The starting design is an 82-residue minibinder set against a nitroreductase from Actinomycetes.

Target sequence: MDAAVRAAIEITPAAGTRARIIDITTTGRRTGRPRRIEIFFYRAAGRTYLCSGTSGRPTSWYANLLAHPDFTFHLKHGVRADLPARATPVTDEVERHRVLTEIVADLNQPHNPGTITQPTHLRDWLDSRLARVTFP

Starting binder sequence: VKVYAYGGIDEEFVRRAVERYVERHGKFSENIAEFLVSLIERNYGSFSDIEITYYFDEDEDSYLFILYDDNDDVILIVLVPR

Predicted starting complex, target first:
């Protein structure tokens, strides 16, 4: 893996929200066709995650990844790269809580512009769709 | 906001709904995508299992949303300016 690409996916908690903006291309669960969307990725405990955020939202990308976990992770800000990736749902309650706690803490850091005016509350994210990303 | 609609979906209805939504809630693309799917499902019962593509389109300088029916036919295209 190119060093610039590795640096872009291994961002620190201090990185701004723009560095987390990617596209992903999943396989449509009904049609089998490529479906490209814009989404954030997150880092926690040295791993990469996709997360829906607030609970109760319908998330087509999560349903697509459950049906077909191989997808493309598209870096598009600064570094441009299309990375083969695989998603694994995080369903263990202890792991979910630990990961979501880290994500919320990262979003609430003072140097994150979105956090200063609108804090993120862990309780609002406890039911989020959460998937771990691996790069083969 | 530009809207291109197919299959009996009213373009002006969608355009007004999106403009009102964006004015009230902002331009976060994931939220607009969820709104669009819900809007079409609630108002056009012949469409179910809608799939969606959405990302920033540099050529249009806009957020692009494309909704598909279960045959991979496009039923709605929406462009929301940056």
């Amino acid at each position: 893996m190119d060093a610039a690409v590795r640096a872009a996916i291994e961002i620190t908690p201090a990185a701004g929200t723009r560095a987390r903006i990617i596209d992903i291309t999943t396989t449509g669960r009904r049609t089998g066709r490529p479906r490209r969307i814009e989404i954030f990725f997150y880092r926690a405990a040295g791993r990469t995650y996709l997360c829906s955020g607030t609970s109760g939202r319908p998330t087509s990308w999560y349903a697509n990844l459950l049906a077909h976990p191989d997808f493309t992770f598209h870096l598009k800000h600064g570094v441009r790269a299309d990375l083969p990736a695989r998603a694994t749902p995080v369903t263990d309650e202890v792991e979910r809580h630990r990961v979501l706690t880290e994500i919320v803490a990262d979003l609430n850091q003072p140097h994150n512009p979105g956090t200063i005016t609108q804090p993120t509350h862990l309780r609002d994210w406890l039911d989020s769709r959460l998937a771990r990303v691996t790069f083969p | 906001v530009k809207v291109y609609a197919y299959g009996g979906i009213d373009e002006e209805f969608v355009r007004r709904a999106v403009e009102r939504y964006v004015e009230r809630h902002g331009k976060f693309s994931e939220n607009i995508a969820e709104f669009l799917v819900s809007l079409i499902e609630r108002n056009y019962g012949s469409f179910s299992d809608i799939e969606i593509t959405y990302y920033f389109d540099e050529d249009e300088d806009s957020y692009l949303f494309i909704l598909y029916d279960d045959n991979d036919d496009v039923i709605l295209i929406v462009l929301v300016p940056r």

Every structure and outcome here comes from computation, and none has been measured.

The binder lays its second strand along a target strand, with binder Tyr54 making backbone hydrogen bonds to target Arg36 and Glu38. Nearby, the binder's acidic Asp49, Glu51 and Asp72 face the target's Arg29, Arg30, Arg33 and Arg35, and its second helix reaches target Arg57. Each candidate mutates the best design so far, initially this one.

Q: How does mutating tyrosine 63 to tryptophan affect binding compared with the starting design?

A: It probably underperforms. On the binder's third strand, either ring only grazes target Glu38, so the extra bulk gains no contact. Binder Asp49 also loses its salt bridge to target Arg29.

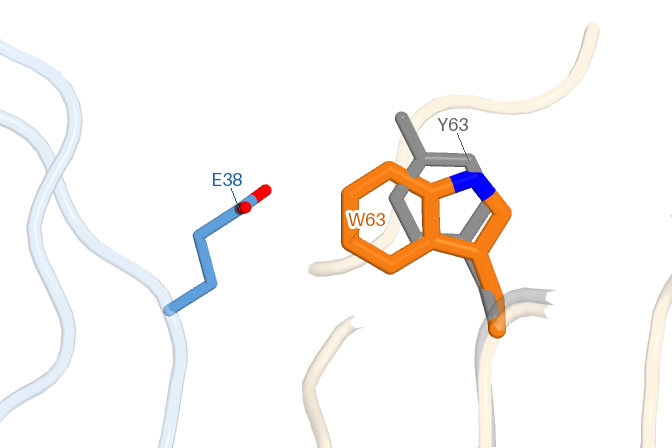
Tyrosine 63 to tryptophan beside target Glu38, with the old side chain gray, the new one orange and target residues blue. Only one of the repeated predictions is pictured each time, with dashes for its possible hydrogen bonds; some don't hold up in repeat predictions, and the text doesn't count them.

Q: Would glutamate 30 to lysine help or hurt the interaction?

A: It is predicted to hurt badly. Glu30, on the second helix, only brushes target Ser52 and Trp61, yet the lysine candidate cannot be placed confidently. A positive charge may be unwelcome on such an arginine-rich surface.

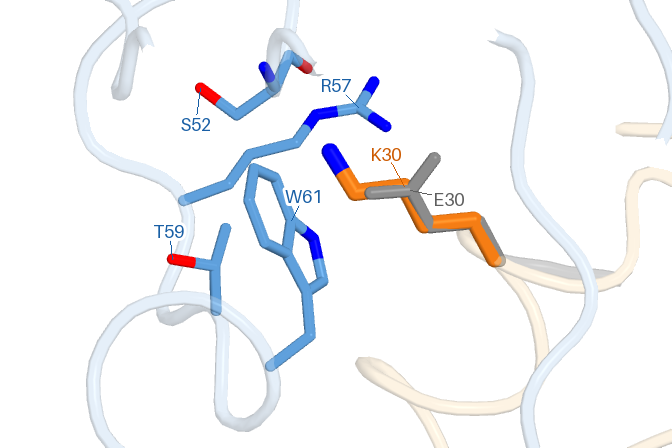
Glutamate 30 to lysine, overlaid on the earlier pose near target Ser52, Arg57, Thr59 and Trp61.

Q: Do isoleucine 52 to arginine and tyrosine 55 to leucine bring about stronger binding?

A: No, predicted binding weakens sharply. On the second strand, Ile52 lightly touches target Arg35 and Ile37, while Tyr55 rests against target Arg36. The candidate has no reliable pose. Charge repulsion or loss of the ring could be responsible, but the mutations cannot be separated.

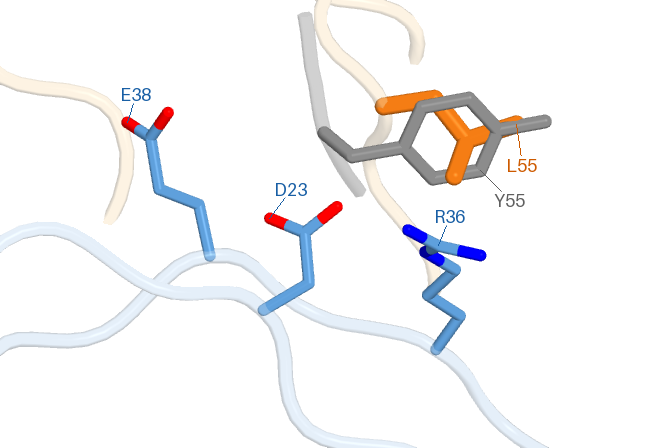
Tyrosine 55 to leucine, overlaid on the earlier pose near target Asp23, Arg36 and Glu38.

Q: Does aspartate 49 to proline leave binding better or worse?

A: Much worse, by prediction. Asp49 sits in a loop, forming salt bridges with target Arg29 and Arg30. Proline removes the charge and constrains the backbone, either of which might explain why no dependable pose emerges.

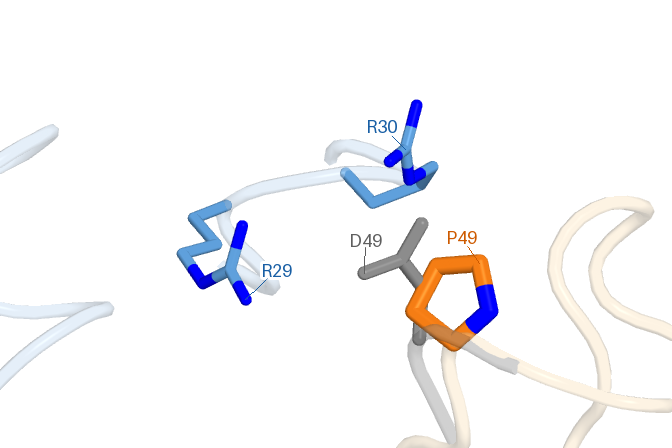
Aspartate 49 to proline, overlaid on the earlier pose near target Arg29 and Arg30.

Q: How does a candidate with aspartate 49 to glutamate and aspartate 69 to alanine compare with the best design so far?

A: It probably falls far short, and its placement is uncertain. Glutamate keeps the charge facing target Arg29 and Arg30 but lengthens its reach. Alanine removes a loop carboxylate that just brushes target Thr31. Either mutation could be at fault.

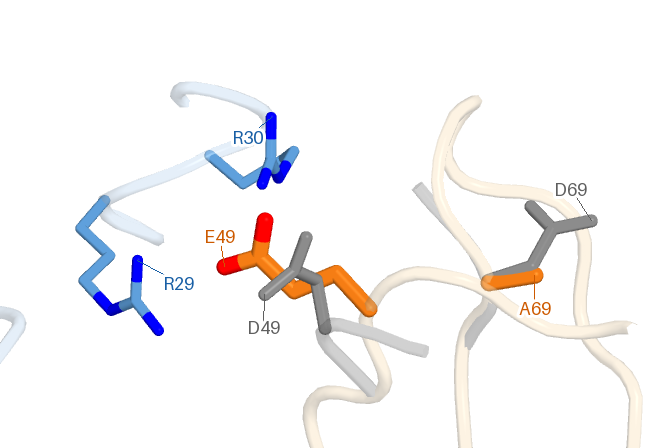
Aspartate 49 to glutamate and aspartate 69 to alanine, overlaid on the earlier pose with target Arg29 and Arg30.

Q: Would glutamate 51 to asparagine help or hurt?

A: It is expected to hurt greatly. From the second strand, Glu51 hydrogen-bonds to the backbone of target Arg29, Arg30 and Thr31, and to the Thr31 side chain, while forming a salt bridge with target Arg35. Asparagine, shorter and neutral, probably cannot sustain this network, and no convincing pose remains.

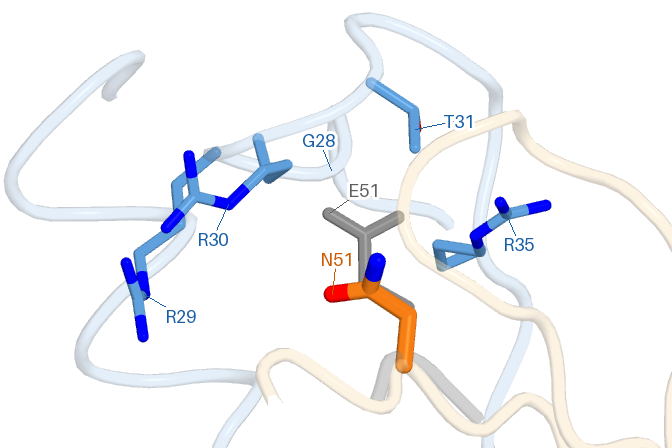
Glutamate 51 to asparagine, overlaid on the earlier pose near target residues Gly28 to Thr31 and Arg35.

Q: Does threonine 53 to serine strengthen binding?

A: Yes, stronger binding is predicted. Thr53, on the second strand, lies against target Arg36. Serine keeps that contact and adds a hydrogen bond to the arginine's backbone, perhaps because its hydroxyl turns more freely without the neighboring methyl. Binder Asp49 loses its bridge to target Arg29 here too, so that loss need not be decisive. Ser53 is carried forward.

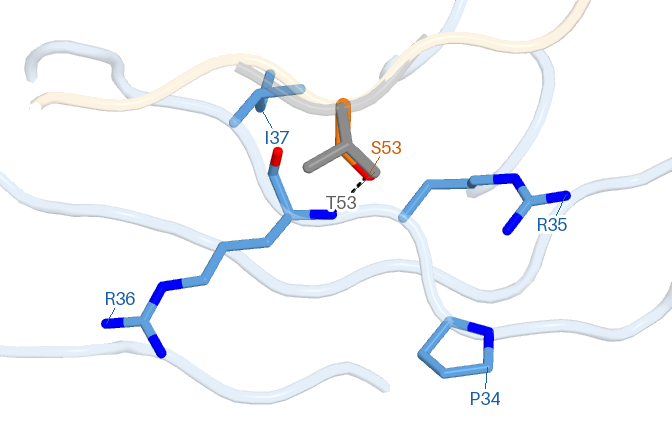
Threonine 53 to serine beside target Pro34, Arg35, Arg36 and Ile37.

Q: Is binding better or worse with tyrosine 54 to histidine?

A: Worse, in the model. Both residues pair through the backbone with target Arg36 and Glu38 and lean on target Ile37, so the contacts do not explain the drop. The smaller, more polar ring may cover the isoleucine less well.

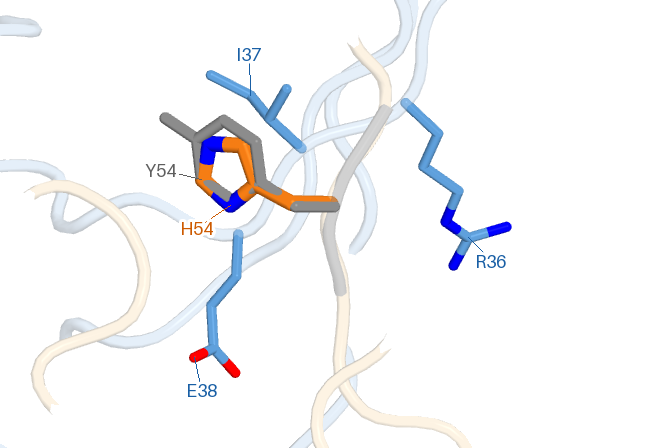
Tyrosine 54 to histidine beside target Arg36, Ile37 and Glu38.

Q: How do glutamate 30 to glycine and tyrosine 55 to alanine affect the binder?

A: The candidate probably underperforms by a wide margin. Glu30 lightly touches target Ser52, Thr59 and Trp61, and Tyr55 lies along target Arg36; without them, no trustworthy pose is found. Glycine may loosen the helix and alanine removes the ring, but their shares are unknown.

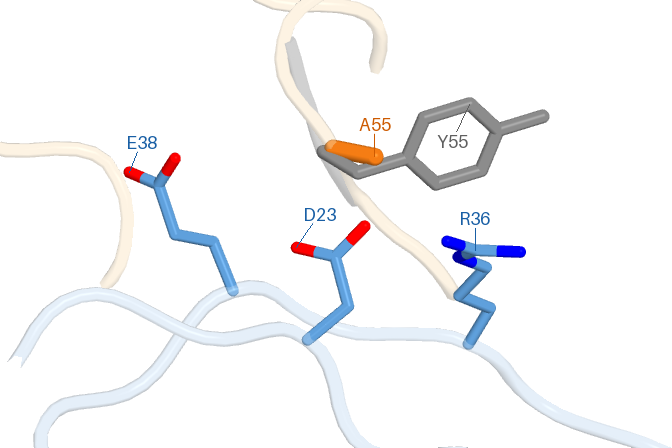
Tyrosine 55 to alanine, overlaid on the earlier pose near target Asp23, Arg36 and Glu38.

Q: Would tyrosine 68 to phenylalanine help or hurt?

A: The prediction is that it hurts severely, leaving the pose in doubt. Tyr68, on the third strand, presses against target Arg35. Phenylalanine lacks only the hydroxyl, which suggests that this group matters, although the contacts do not show why.

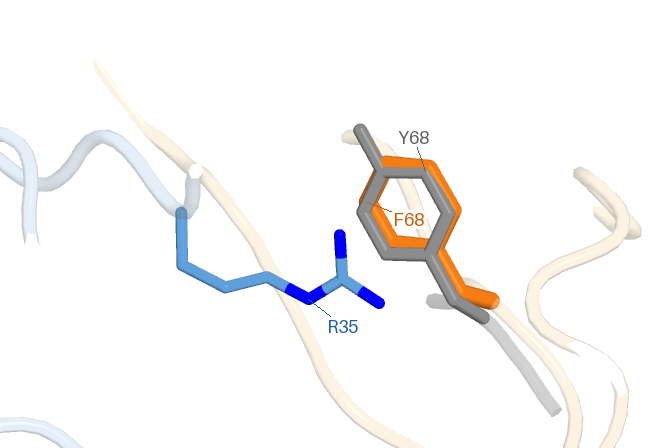
Tyrosine 68 to phenylalanine beside target Arg35.

Q: Does tyrosine 54 to tryptophan make binding stronger?

A: No, computed binding is far weaker. Tryptophan keeps the strand pairing and the contact with target Ile37, even adding a hydrogen bond to the backbone of target Glu38. However, binder Glu51 loses its bonds to the backbone of target Arg29 and Thr31. The larger ring may shift the strand, trading a local gain for a costlier loss elsewhere.

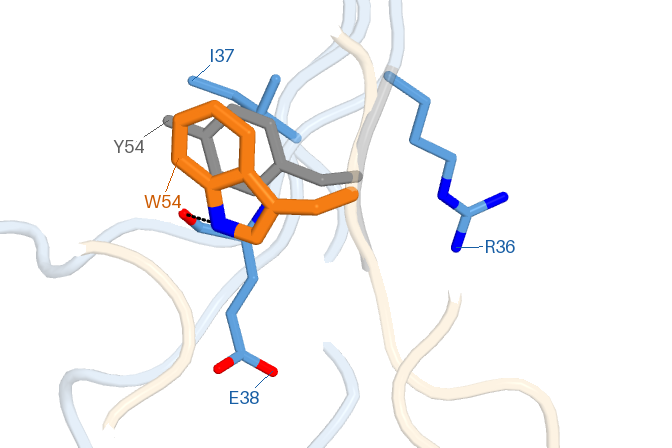
Tyrosine 54 to tryptophan beside target Arg36, Ile37 and Glu38.

Q: Do asparagine 31 to tyrosine and tyrosine 63 to methionine leave binding better or worse?

A: Better, as modelled. Asn31, on the second helix, has no lasting target contact, whereas the longer tyrosine hydrogen-bonds to target Thr54. Flexible Met63 settles against target Glu38, which Tyr63 only grazed. Binder Glu30 also gains a hydrogen bond to target Trp61. Neither mutation can take sole credit, and both are kept alongside Ser53.

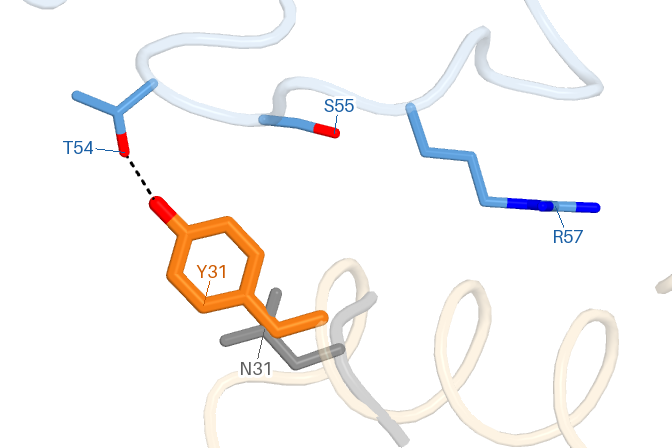
Asparagine 31 to tyrosine beside target Thr54, Ser55 and Arg57.

Q: How does a candidate with tyrosine 4 to isoleucine and methionine 63 to leucine fare against the best design so far?

A: It probably does far worse, with no settled pose. Tyr4, on the first strand, makes no steady target contact but may support the fold. Branched leucine may fit against target Glu38 less well than methionine. The cause remains open.

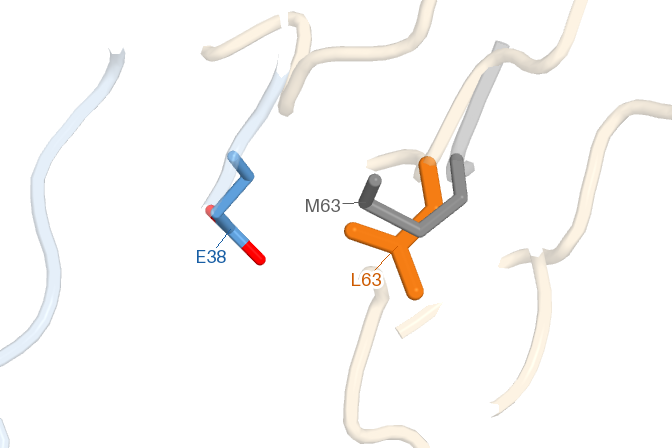
Methionine 63 to leucine beside target Glu38.

Q: Would glutamate 51 to glutamine help or hurt?

A: It is predicted to hurt heavily, and the pose becomes unreliable. Glutamine preserves glutamate's length but loses its charge. Together with the asparagine result, this suggests that the target's Arg29 to Thr31 loop and Arg35 need the carboxylate itself.

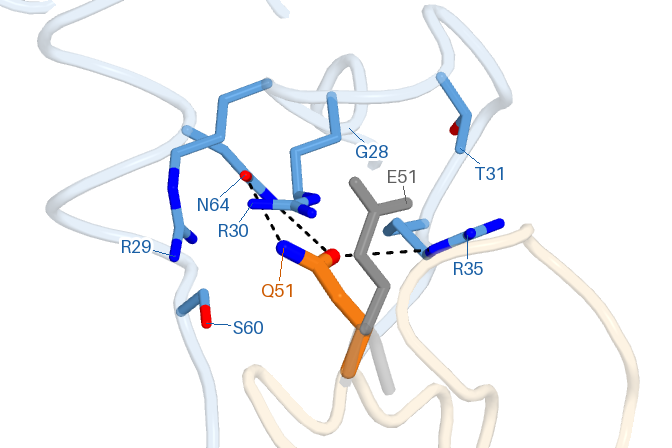
Glutamate 51 to glutamine near target residues Gly28 to Thr31, Arg35, Ser60 and Asn64.

Q: Do tyrosine 31 to threonine and tyrosine 68 to glutamine bring about stronger binding?

A: No, expected binding drops steeply, and the candidate cannot be positioned with confidence. Threonine is probably too short to inherit the bond to target Thr54, and glutamine offers no ring to target Arg35. Either loss, or both, may matter.

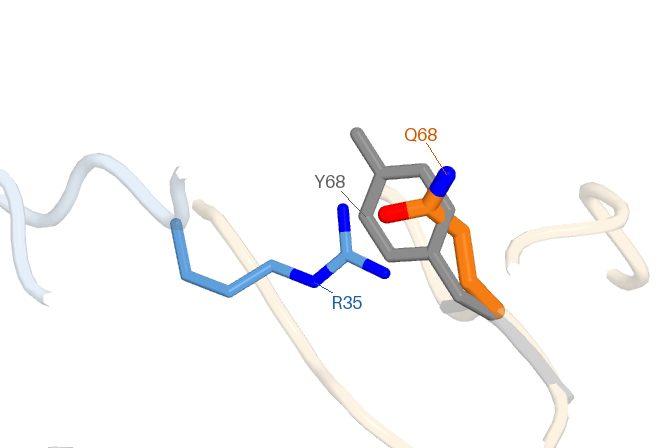
Tyrosine 68 to glutamine, overlaid on the earlier pose near target Arg35.

Q: Does serine 46 to glycine leave binding better or worse?

A: Better, by prediction. Neither residue at this loop position touches the target steadily, so contacts offer no explanation. Glycine may let the loop adopt a more comfortable backbone shape. The mutation is kept.

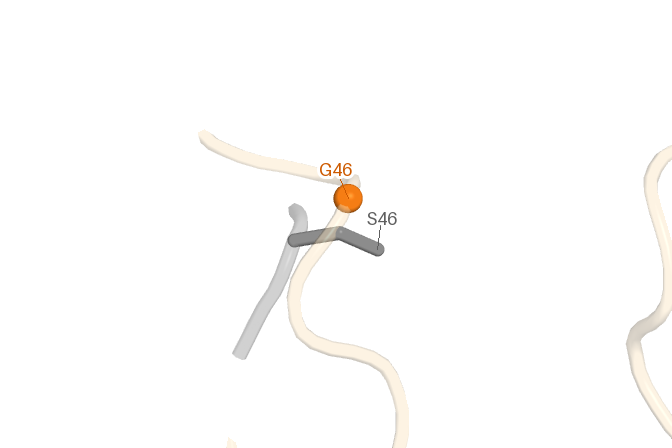
Serine 46 to glycine, with no target residue close enough to be drawn.

That candidate is the best overall, combining Tyr31, Gly46, Ser53 and Met63. Its modelled interface is confident, and its predicted binding is far better than the starting design's.

Final binder sequence: VKVYAYGGIDEEFVRRAVERYVERHGKFSEYIAEFLVSLIERNYGGFSDIEISYYFDEDEDSMLFILYDDNDDVILIVLVPR

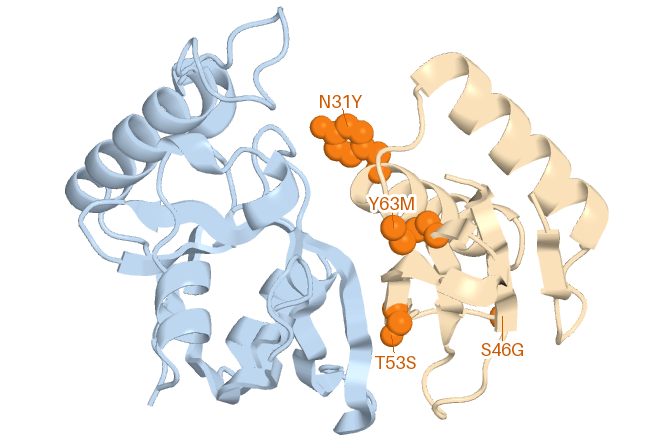
The final complex, with the target pale blue, the binder pale orange and side chains that differ from the start as orange spheres.

For this target, the predictions favor a binder strand paired with target Arg36 to Glu38 and flanked by acidic side chains. Binder Glu51 supplies a carboxylate to the target's Arg29 to Thr31 loop and Arg35. Binder Asp49 meets target Arg30, while the unvaried Asp72 meets Arg33 and Arg35, and Glu58 meets Arg80. Along the binder strand, the models prefer a small hydroxyl at 53 and tyrosine at 54, with Tyr55 and the neighboring strand's Tyr68 lying against target arginines. On the helix, binder Glu30 and Tyr31 hydrogen-bond to target Trp61 and Thr54, though Tyr31 is favored only in combination with Met63. Glycine suits loop position 46.

The predictions argue against neutral amides at binder position 51, lysine at 30, proline at 49, histidine at 54, tryptophan at 54 or 63, and removing the hydroxyl of Tyr68.